The target is a GP-PDE domain-containing protein from Campylobacterota.

Target sequence: MRFLKLFKSPSLIAAHRGFSHFNPENTLKALEFSVGRCDFIEIDVQLSRDKKAVIFHDQTLRRTTNIDKDFKVYELSYKELSKLDYGSWFDGIYEPMLDLKTALGFSKKHKMPLNIELKDTSEFCSDAEFVFIVLSLIESFEMQEEILLSSFRHEYLAIIKEMQPNISTAILVEDALPKNPIEYLVALDAKAYNISDELADAKTVKSLRESDIFVNVYTINDEKRAKELFFMGVNAIFSDKLIK

Starting binder: MKDYRKFFEFALDNMGMSEERAEKMVDFMEKHDLMKKIKLADDDDSDMSDEEREEFEDAIEKFSEKFPGVGNFLEYALRNGSAKDILRIFLNS

Computed backbone of the complex, before any changes:
Amino acid sequence: MRFLKLFKSPSLIAAHRGFSHFNPENTLKALEFSVGRCDFIEIDVQLSRDKKAVIFHDQTLRRTTNIDKDFKVYELSYKELSKLDYGSWFDGIYEPMLDLKTALGFSKKHKMPLNIELKDTSEFCSDAEFVFIVLSLIESFEMQEEILLSSFRHEYLAIIKEMQPNISTAILVEDALPKNPIEYLVALDAKAYNISDELADAKTVKSLRESDIFVNVYTINDEKRAKELFFMGVNAIFSDKLIK
Amino acid sequence: MKDYRKFFEFALDNMGMSEERAEKMVDFMEKHDLMKKIKLADDDDSDMSDEEREEFEDAIEKFSEKFPGVGNFLEYALRNGSAKDILRIFLNS
């Protein structure tokens, strides 16, 4: 509930993976850069082979690490993942792995709200177990009211509400809204749609906002487009850049 | 504790639970034979009496009051036929 109080203010900026234009995405360095420069930070969570929650976007490791073979994240143990370099791909400077425990501790210390995206791990881990691990870590920090959880796998959002109804959730969509988007959101007890830029037209945003549904748009790196979206009534944009 | 050693370690390592809280949770599970009862409830050929089933439901409810995160997971998994997830996480196989 405290996370949703951010939406009382207009024109919010979310640091997408910690402002990935300036620092290697989903690293502690990226989060440190973001404090004082955004309203909240967006990060991505997955599982290691031994079911530890790590902060990482892609299904496979090659793009943003120094690994040779393009392993899936869940194919390596936490220890094996922790030996990789998460920064040199970006600027030649070593960065350690970020995990969910560290990200939550950071958020609590700096009072920096997080939107945490649960990546689709259904080929590796049951939906209930993955959600349980994420919720248990959030609970251990007493941060249930400080977090927005989102996923493209809407099954996770339903399970989140059964296990922890007090955590705010956002429905991620890319190609199309559900047929009855207001009813669909109510059925999931979600509070927001996080939609792709391609879906964000004035009619769609107006319809959702008139129903008291928060609307956030990803990924917006152009200042003119950001102003257009905010004028339409969009609550937040996810950006890789400093566009304020 | 030996039947729950894997789960105790999982609670510390994967769930961020304190050692003290994890010990209390495992002690409750042992006292009430929760994993044995979950195995019986999941078995199609279970001999669980109506009285045993009521005791199990009472124990799960009391557990969830003390450990709501894990309790909510147990209740979800049991309602949705996912007891294998419980057994995999909680037992040393």
């Amino acid at each position: 509930m405290r996370f949703l109080k951010l939406f009382k203010s207009p024109s919010l900026i979310a640091a997408h993976r910690g402002f990935s234009h300036f620092n290697p995405e989903n690293t502690l360095k990226a989060l440190e850069f973001s404090v004082g420069r955004c309203d909240f930070i967006e990060i991505d969570v997955q599982l290691s082979r031994d079911k530890k929650a790590v902060i990482f976007h892609d299904q496979t490791l090659r793009r943003t690490t120094n690994i040779d073979k393009d392993f899936k994240v869940y194919e390596l143990s936490y220890k094996e993942l922790s030996k990789l370099d998460y920064g040199s791909w970006f600027d030649g400077i070593y960065e350690p792995m970020l995990d969910l425990k560290t990200a939550l501790g950071f958020s609590k210390k700096h009072k920096m709200p997080l939107n945490i995206e649960l990546k689709d791990t259904s080929e590796f881990c049951s939906d209930a177990e993955f959600v349980f691990i994420v919720l248990s870590l959030i609970e251990s920090f007493e941060m249930q009211e400080e977090i927005l959880l989102s996923s493209f796998r809407h099954e996770y959002l339903a399970i989140i509400k059964e296990m922890q109804p007090n955590i705010s959730t956002a429905i991620l969509v890319e190609d199309a809204l559900p047929k009855n988007p207001i009813e669909y959101l109510v059925a999931l007890d979600a509070k927001a749609y996080n939609i792709s830029d391609e879906l964000a037209d004035a009619k769609t945003v107006k319809s959702l906002r008139e129903s008291d549904i928060f609307v956030n748009v990803y990924t917006i790196n152009d200042e003119k487009r950001a102003k257009e979206l905010f004028f339409m009534g969009v609550n937040a944009i996810f950006s890789d850049k400093l566009i304020k | 504790m030996k039947d729950y050693r894997k789960f105790f370690e999982f609670a510390l390592d994967n769930m961020g639970m304190s050692e003290e809280r994890a010990e209390k949770m495992v002690d409750f599970m042992e006292k009430h034979d929760l994993m044995k009862k979950i195995k019986l409830a999941d078995d199609d050929d279970s001999d669980m009496s109506d009285e045993e089933r009521e005791e199990f439901e009472d124990a799960i409810e009391k557990f969830s009051e003390k450990f709501p995160g894990v309790g909510n997971f147990l209740e979800y998994a049991l309602r949705n036929g996912s007891a294998k997830d419980i057994l995999r996480i909680f037992l040393n196989s």

The structures and binding outcomes described here are computational predictions; none of them was measured in an experiment.

## Trial 1: R79L

This trial replaced the binder's Arg79, on helix 5, with leucine. The variant was far less likely to bind, by the model, so the starting design remained the running best. Arg79 had formed a salt bridge with the target's Glu162. Leucine carries no charge and cannot replace that pairing, which probably contributed to the drop. The model could not place the variant dependably against the target, so nothing reliable can be said about what Leu79 touched.

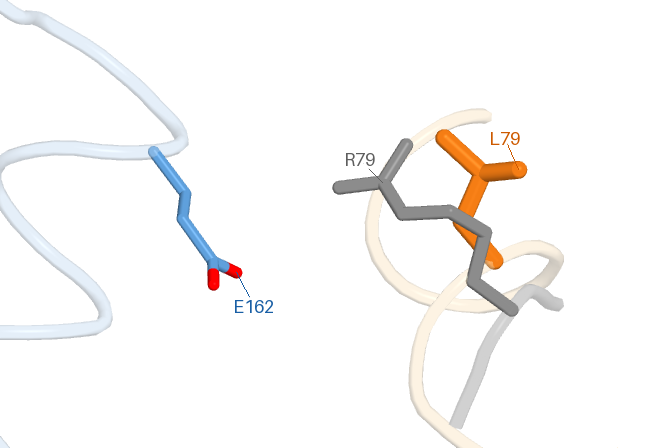
Close-up of R79L, with the old side chain in gray, the new one in orange and the target's Glu162 in blue. Throughout, dashed lines are the polar contacts of just the one model drawn; the text goes by what most predictions agree on, which may be fewer bonds.

## Trial 2: G69T

Here Gly69, also on helix 5, became threonine. Predicted binding was greatly improved, and G69T was carried forward into the running best. Glycine has no side chain, and at this position it had only grazed the target's Phe132 and Glu139. Thr69 packed against Phe132, Leu135 and Ser136, and its side chain hydrogen-bonded to Glu139. The binder's backbone at 69 made a hydrogen bond to Glu139 as well. A likely reason for the gain is that threonine is small but offers both a methyl group and a hydroxyl, which suits a patch where greasy and polar target residues sit together.

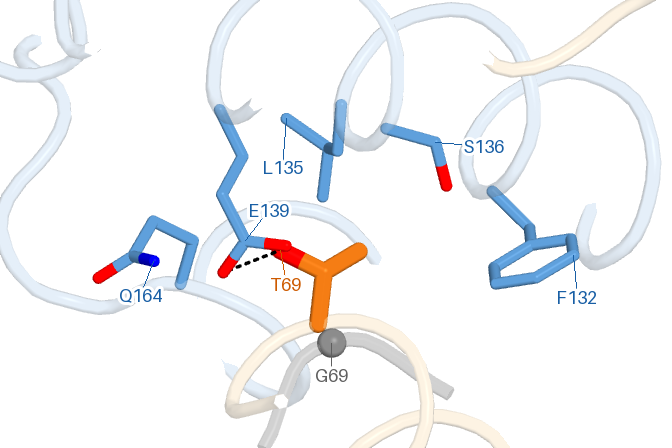
Close-up of G69T beside the target's Phe132, Leu135, Ser136, Glu139 and Gln164.

## Trial 3: F10I/D13N/R88M

Three swaps were made together: F10I and D13N on helix 1, and R88M on helix 6. The trio scored far below the running best and was dropped. Phe10 had packed on the target's Ile133, while Ile10 held no lasting contact. Arg88 had paired with the target's Glu129, though it also sat near the like-charged Lys51; Met88 touched nothing steadily. Residue 13 merely brushed the target's Lys52 before and after. Lost packing and a lost salt bridge both fit the result, but the trial cannot say which swap mattered most.

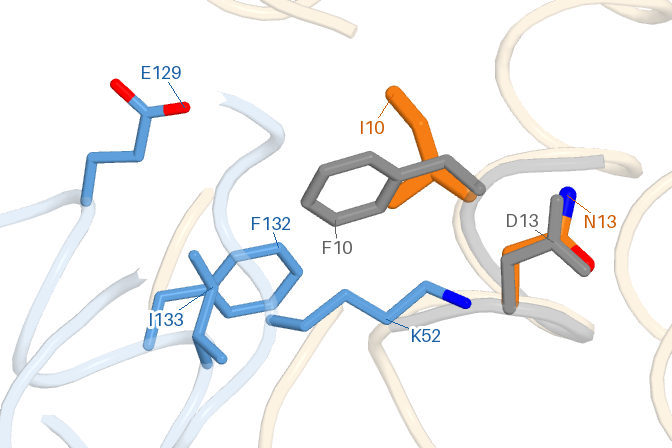
Close-up of F10I and D13N, with the target's Lys52, Glu129, Phe132 and Ile133.

## Trial 4: N14R

Asn14, on helix 1, was changed to arginine. The modelled interface deteriorated, and the running best kept its asparagine. The side chain of Asn14 had hydrogen-bonded to the target's backbone at both Asp50 and Lys51. Arg14 kept only the bond at Asp50. Phe10 of the binder picked up packing on the target's Phe132, but this did not make up the difference. The lost hydrogen bond is the simplest explanation, though still an inference.

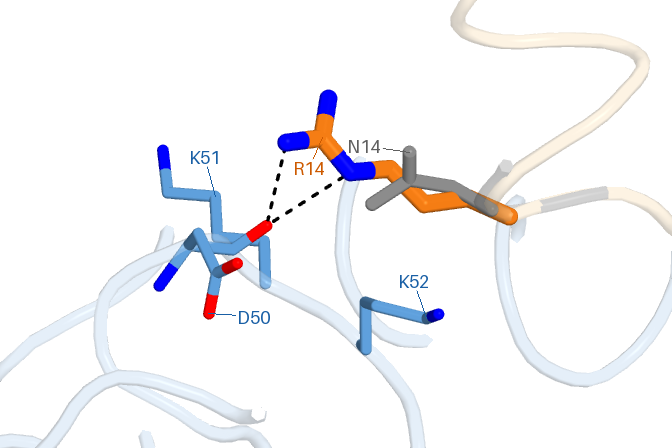
Close-up of N14R near the target's Asp50, Lys51 and Lys52.

## Trial 5: F10M

Phe10 was swapped again, this time alone and for methionine. The result was a poorer predicted binder than the running best, so phenylalanine stayed. The contacts do not explain this. Phe10 had packed on the target's Ile133, whereas Met10 packed on both Phe132 and Ile133, and the binder's Thr69 gained a hydrogen bond to the target's Gln164. Methionine is greasy but not aromatic, so the loss of the ring may have mattered.

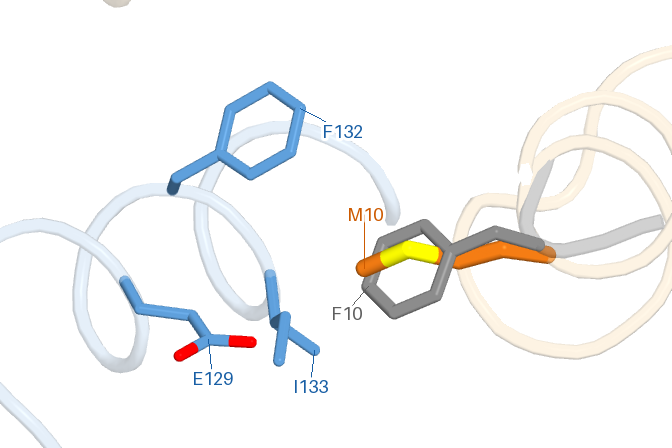
Close-up of F10M with the target's Glu129, Phe132 and Ile133.

## Trial 6: P68R/V70P/F73Y

This trial changed three helix 5 residues at once: P68R, V70P and F73Y. By the model, the variant was far less likely to bind, and none of the three was kept. In the running best, Pro68 barely met the target's Glu139, Val70 packed on Phe132, and Phe73 packed on Ala128, Phe132 and Met163. The variant had no dependable placement, so its own contacts are unknown. Proline tends to disrupt helices, which makes V70P a plausible contributor, but the trial does not separate it from the other two.

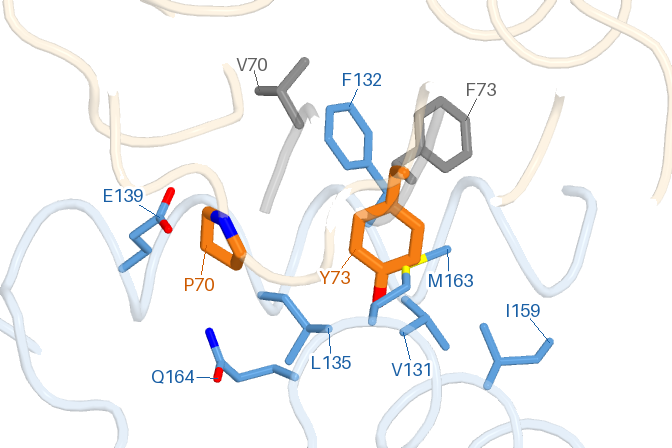
Close-up of F73Y and V70P, laid onto the earlier design's pose, with the target's Val131, Phe132, Leu135, Glu139, Ile159, Met163 and Gln164.

## Trial 7: Y76N

Tyr76, farther along helix 5, was replaced with asparagine. Predicted binding was sharply reduced, and the running best did not change. Tyr76 had packed on four target residues: Ala128, Ile159, Glu162 and Met163. Asparagine is smaller, more polar and has no ring, so it probably could not fill the same space. Again the model gave no trustworthy position for the variant, which leaves the new contacts open.

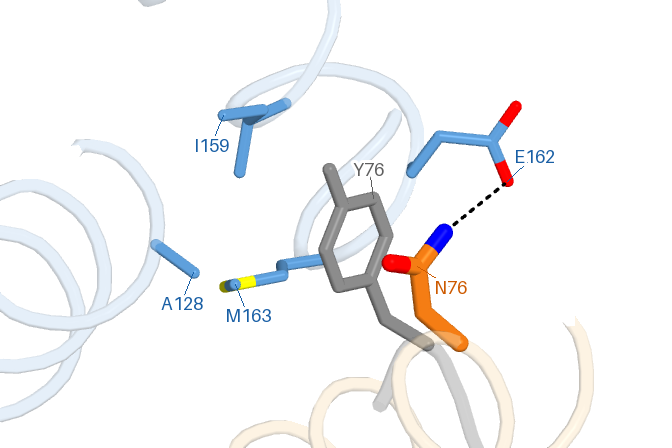
Close-up of Y76N with the target's Ala128, Ile159, Glu162 and Met163.

## Trial 8: N14D

Asn14 was tested once more, now as aspartate. This version scored far below the running best and was set aside. On charge alone that may surprise, because Asp14 packed on the target's Lys52 and formed a salt bridge with it. The binder's Phe10 also gained packing on Phe132. What disappeared were the side chain's hydrogen bonds to the target's backbone at Asp50 and Lys51. Their loss fits both this result and the milder decline with arginine, which had kept one of the two.

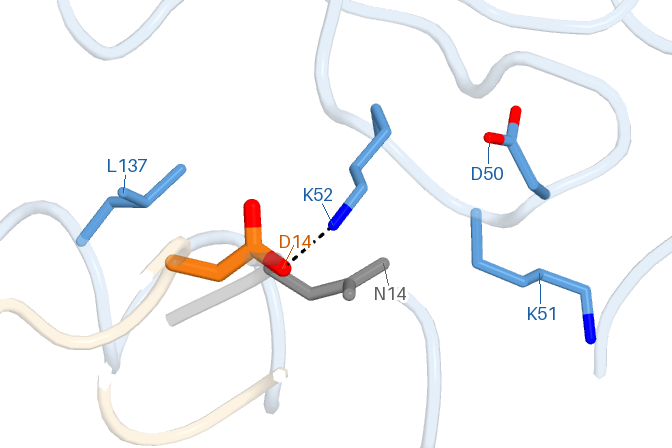
Close-up of N14D with the target's Asp50, Lys51, Lys52 and Leu137.

## Trial 9: D13Q

One position earlier on helix 1, Asp13 became glutamine. Predicted binding was essentially unchanged, so the running best kept Asp13. The aspartate had only skimmed the target's Lys52, while Gln13 hydrogen-bonded to it. The binder's Thr69 also gained a hydrogen bond to the target's Gln164. The swap gave up a negative charge near a lysine in exchange for the new bond, and those effects may have roughly cancelled.

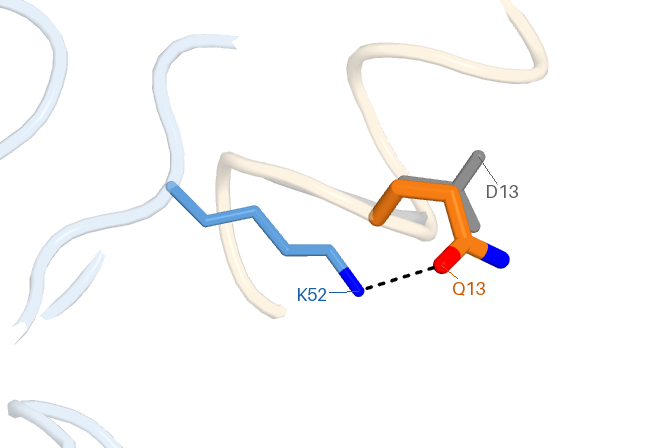
Close-up of D13Q beside the target's Lys52.

## Trial 10: F10Y/N14D/N72K

Three swaps came together: F10Y and N14D on helix 1, and N72K on helix 5. The combination was a much poorer predicted binder, and the running best stood. Tyr10 packed on the target's Phe132 instead of Ile133. Asp14 again traded its backbone hydrogen bonds for a salt bridge with Lys52. Lys72 still packed on Met163 but lost the side-chain hydrogen bond that Asn72 had made to that residue's backbone. Some contacts were gained elsewhere, including a hydrogen bond from the binder's backbone at Met15 to the target's Ser140. N14D had done very badly alone and may account for much of this; the shares of F10Y and N72K are unknown.

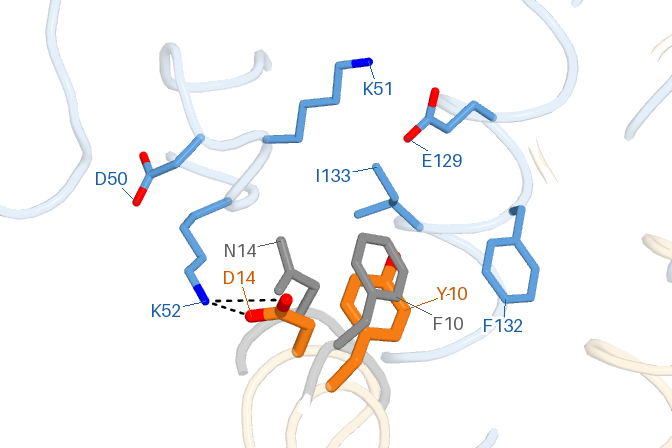
Close-up of N14D and F10Y with the target's Asp50, Lys51, Lys52, Glu129, Phe132 and Ile133.

## Trial 11: R88Y

Arg88, on helix 6, was changed to tyrosine by itself. The model saw about the same binding as before, and arginine was retained. Arg88 had formed a salt bridge with the target's Glu129 while lying close to the positive charge of Lys51. Tyr88 made no steady contact with the target. The attraction and the repulsion may have largely offset each other, so that losing both cost little. This also makes the missing salt bridge a less convincing explanation for the failure of the trio in trial 3.

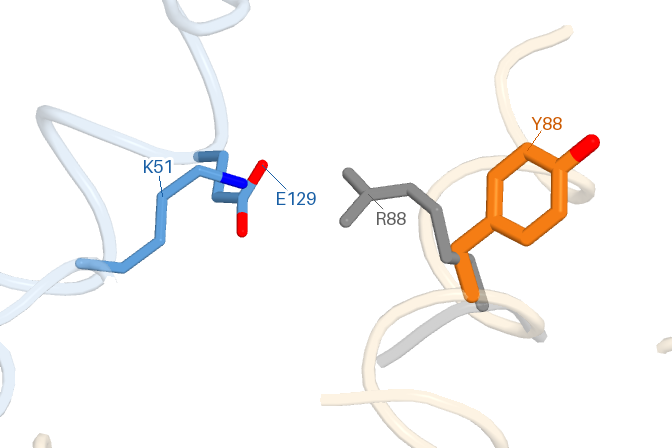
Close-up of R88Y with the target's Lys51 and Glu129.

## Trial 12: M15L

Met15, on helix 1, was replaced with leucine. Predicted binding improved, and M15L joined G69T in the running best. Met15 had packed on the target's Phe132 and Ser136; Leu15 kept both contacts and added Ile133. Both side chains are greasy and similar in size, so the extra packing against a greasy neighbor is the likeliest source of the gain.

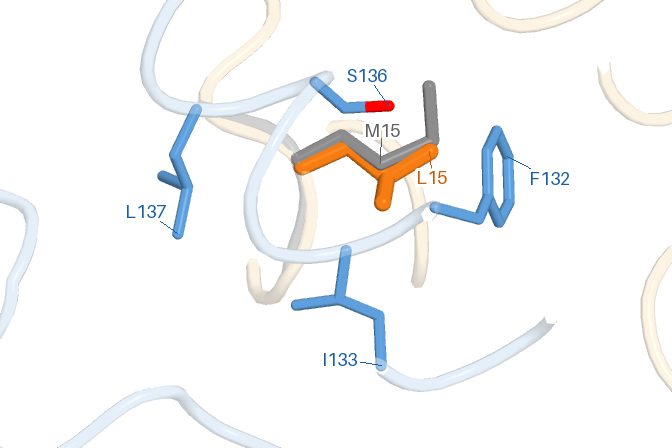
Close-up of M15L with the target's Phe132, Ile133, Ser136 and Leu137.

## Trial 13: M17F

In the loop after helix 1, Met17 became phenylalanine. The variant scored level with the running best and was not adopted. Neither side chain had a steady contact with the target. Enlarging a residue that does not reach the partner would be expected to do little for the interface, and that is what the model showed.

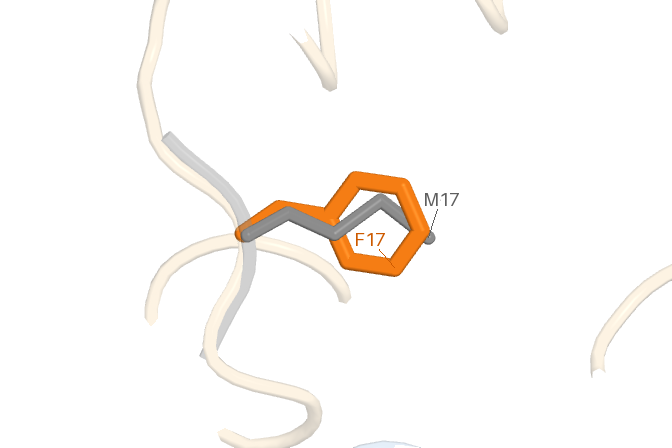
Close-up of M17F, where no target residue is near enough to be drawn.

## Trial 14: F10R/G16K/F73V

This trial combined F10R on helix 1, G16K in the loop after it, and F73V on helix 5. The modelled interface deteriorated badly, and all three swaps were dropped. Phe10 had packed on the target's Ile133, Gly16 had lightly touched Leu137 and Ser140, and Phe73 had packed on Ala128, Phe132 and Met163. The variant's placement was too uncertain to read new contacts from. Putting a charge at 10 and a smaller side chain at 73 could each weaken greasy packing, but the trial cannot divide the blame.

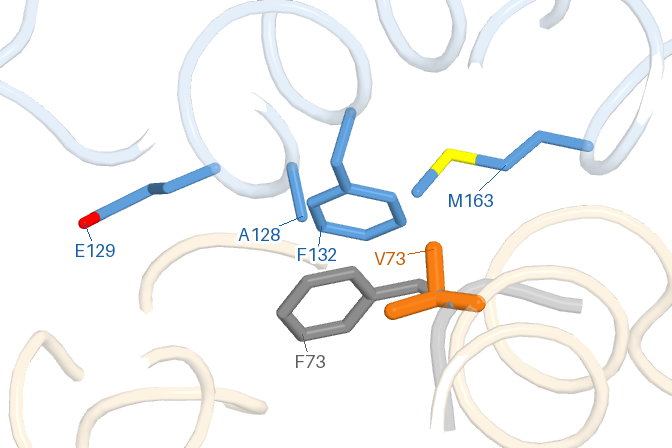
Close-up of F73V with the target's Ala128, Glu129, Phe132 and Met163.

## Trial 15: V70T/Y76H/D85L

Three swaps were joined: V70T and Y76H on helix 5, and D85L on helix 6. The trio was a better predicted binder, and all three became part of the running best. Thr70 packed on the target's Phe132, as Val70 had. His76 kept packing on Ile159 and Met163 and gained a hydrogen bond to Glu162, but no longer packed on Ala128. Asp85 had just grazed Ser126, while Leu85 packed on Glu129. Thr69 lost its packing on Ser136 and its backbone hydrogen bond to Glu139. Taking a negative charge away from the area around Glu129 may have helped, but no single swap can be given the credit.

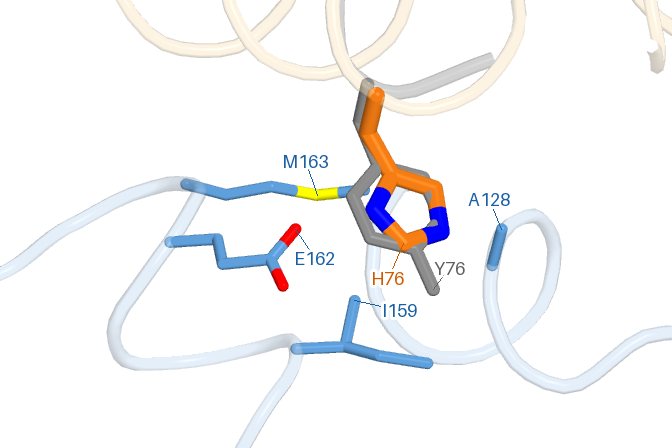
Close-up of Y76H with the target's Ala128, Ile159, Glu162 and Met163.

## Trial 16: K66V/N80R/N92G

K66V on helix 4, N80R on helix 5 and N92G in a loop near the end of the chain were tried together. Predicted binding held steady, and the running best was left alone. None of the three positions had a steady contact with the target, before or after. The flat result fits that lack of contact, although small opposing effects cannot be excluded.

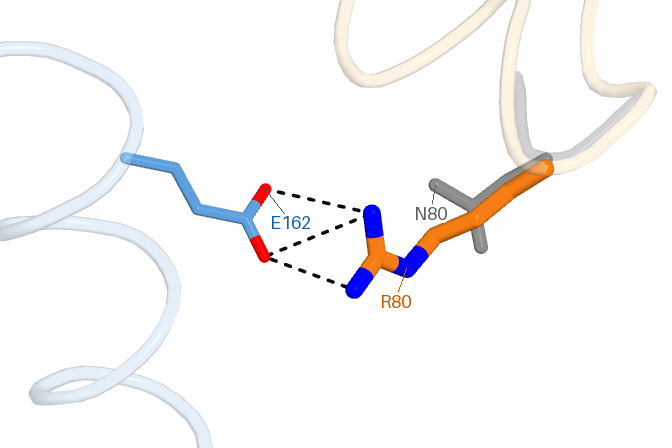
Close-up of N80R with the target's Glu162.

## Trial 17: N80R

N80R was then tried by itself. It was neither more nor less likely to bind, by the model, and Asn80 stayed. This time Arg80 did form a salt bridge with the target's Glu162, where Asn80 had touched nothing steadily. Glu162 was already paired with the binder's Arg79 and hydrogen-bonded to His76, so a further partner may have added little.

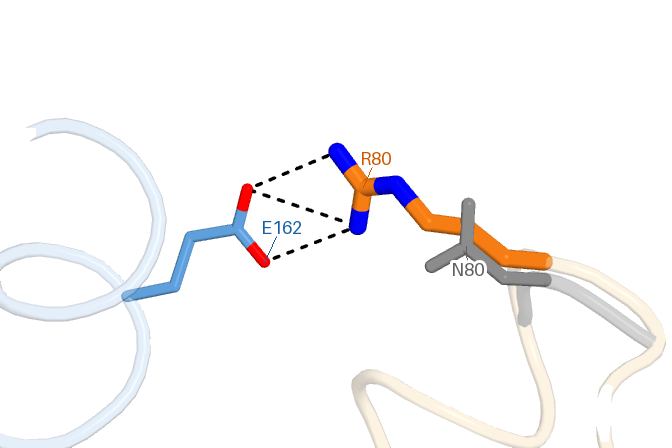
Close-up of N80R, made alone, with the target's Glu162.

## Trial 18: D3E

Near the start of the binder, the loop residue Asp3 became glutamate. The score was about the same as the running best, which kept Asp3. Neither residue made a steady contact with the target. The swap also preserved the negative charge, so there was little reason to expect a change.

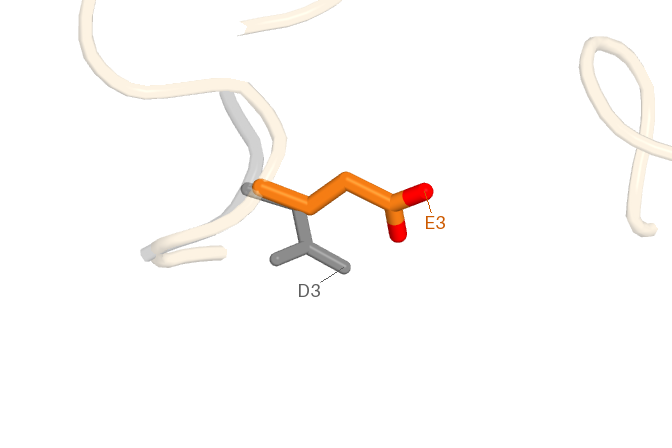
Close-up of D3E, where no target residue is near enough to be drawn.

## The overall best

The best design was the one reached in trial 15, carrying M15L, G69T, V70T, Y76H and D85L. It was a far better predicted binder than the starting design.

Final binder: MKDYRKFFEFALDNLGMSEERAEKMVDFMEKHDLMKKIKLADDDDSDMSDEEREEFEDAIEKFSEKFPTTGNFLEHALRNGSAKLILRIFLNS

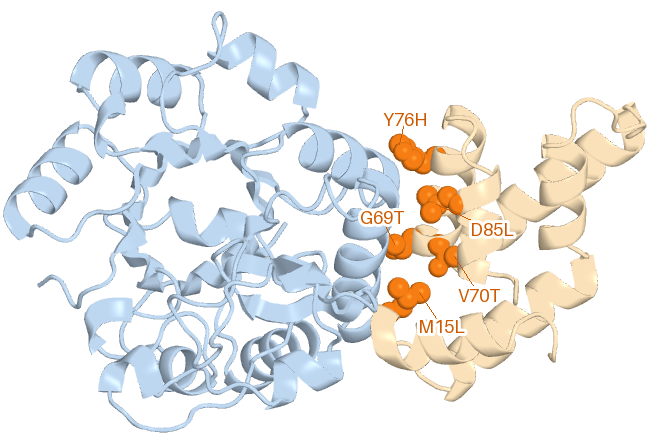
The whole final complex, with the target in pale blue, the binder in pale orange, and the side chains that differ from the start shown as orange spheres.

## What this target wants from a binder

The predictions favor a greasy core around the target's Phe132, Ile133 and Met163, served by binder positions 10, 15 and 73. Leucine was preferred to methionine at 15. Phenylalanine is the safest choice at 10, where methionine alone did worse. It is also the safest at 73, although the alternatives there failed only in company.

Around that core, particular polar contacts seem to matter. Position 14 favors asparagine, whose side chain reaches the target's backbone at Asp50 and Lys51; both charged replacements lowered the prediction. Position 69 favors threonine over glycine. Position 79 favors arginine facing Glu162 over leucine. Asn72 also reaches the target's backbone, but its value was never tested alone.

Position 76 appears to need a ring: tyrosine served, histidine was part of an improved trio, and asparagine did very poorly. Thr70 and Leu85 came with that histidine, so their separate worth remains open.

It is best to avoid trading a fitted hydrogen bond for a salt bridge, as at 14, or assuming that every added contact helps, as 13 and 80 show. Position 88 tolerated losing its salt bridge when tyrosine replaced arginine. Swaps at 3 and 17, away from the target, changed nothing noticeable.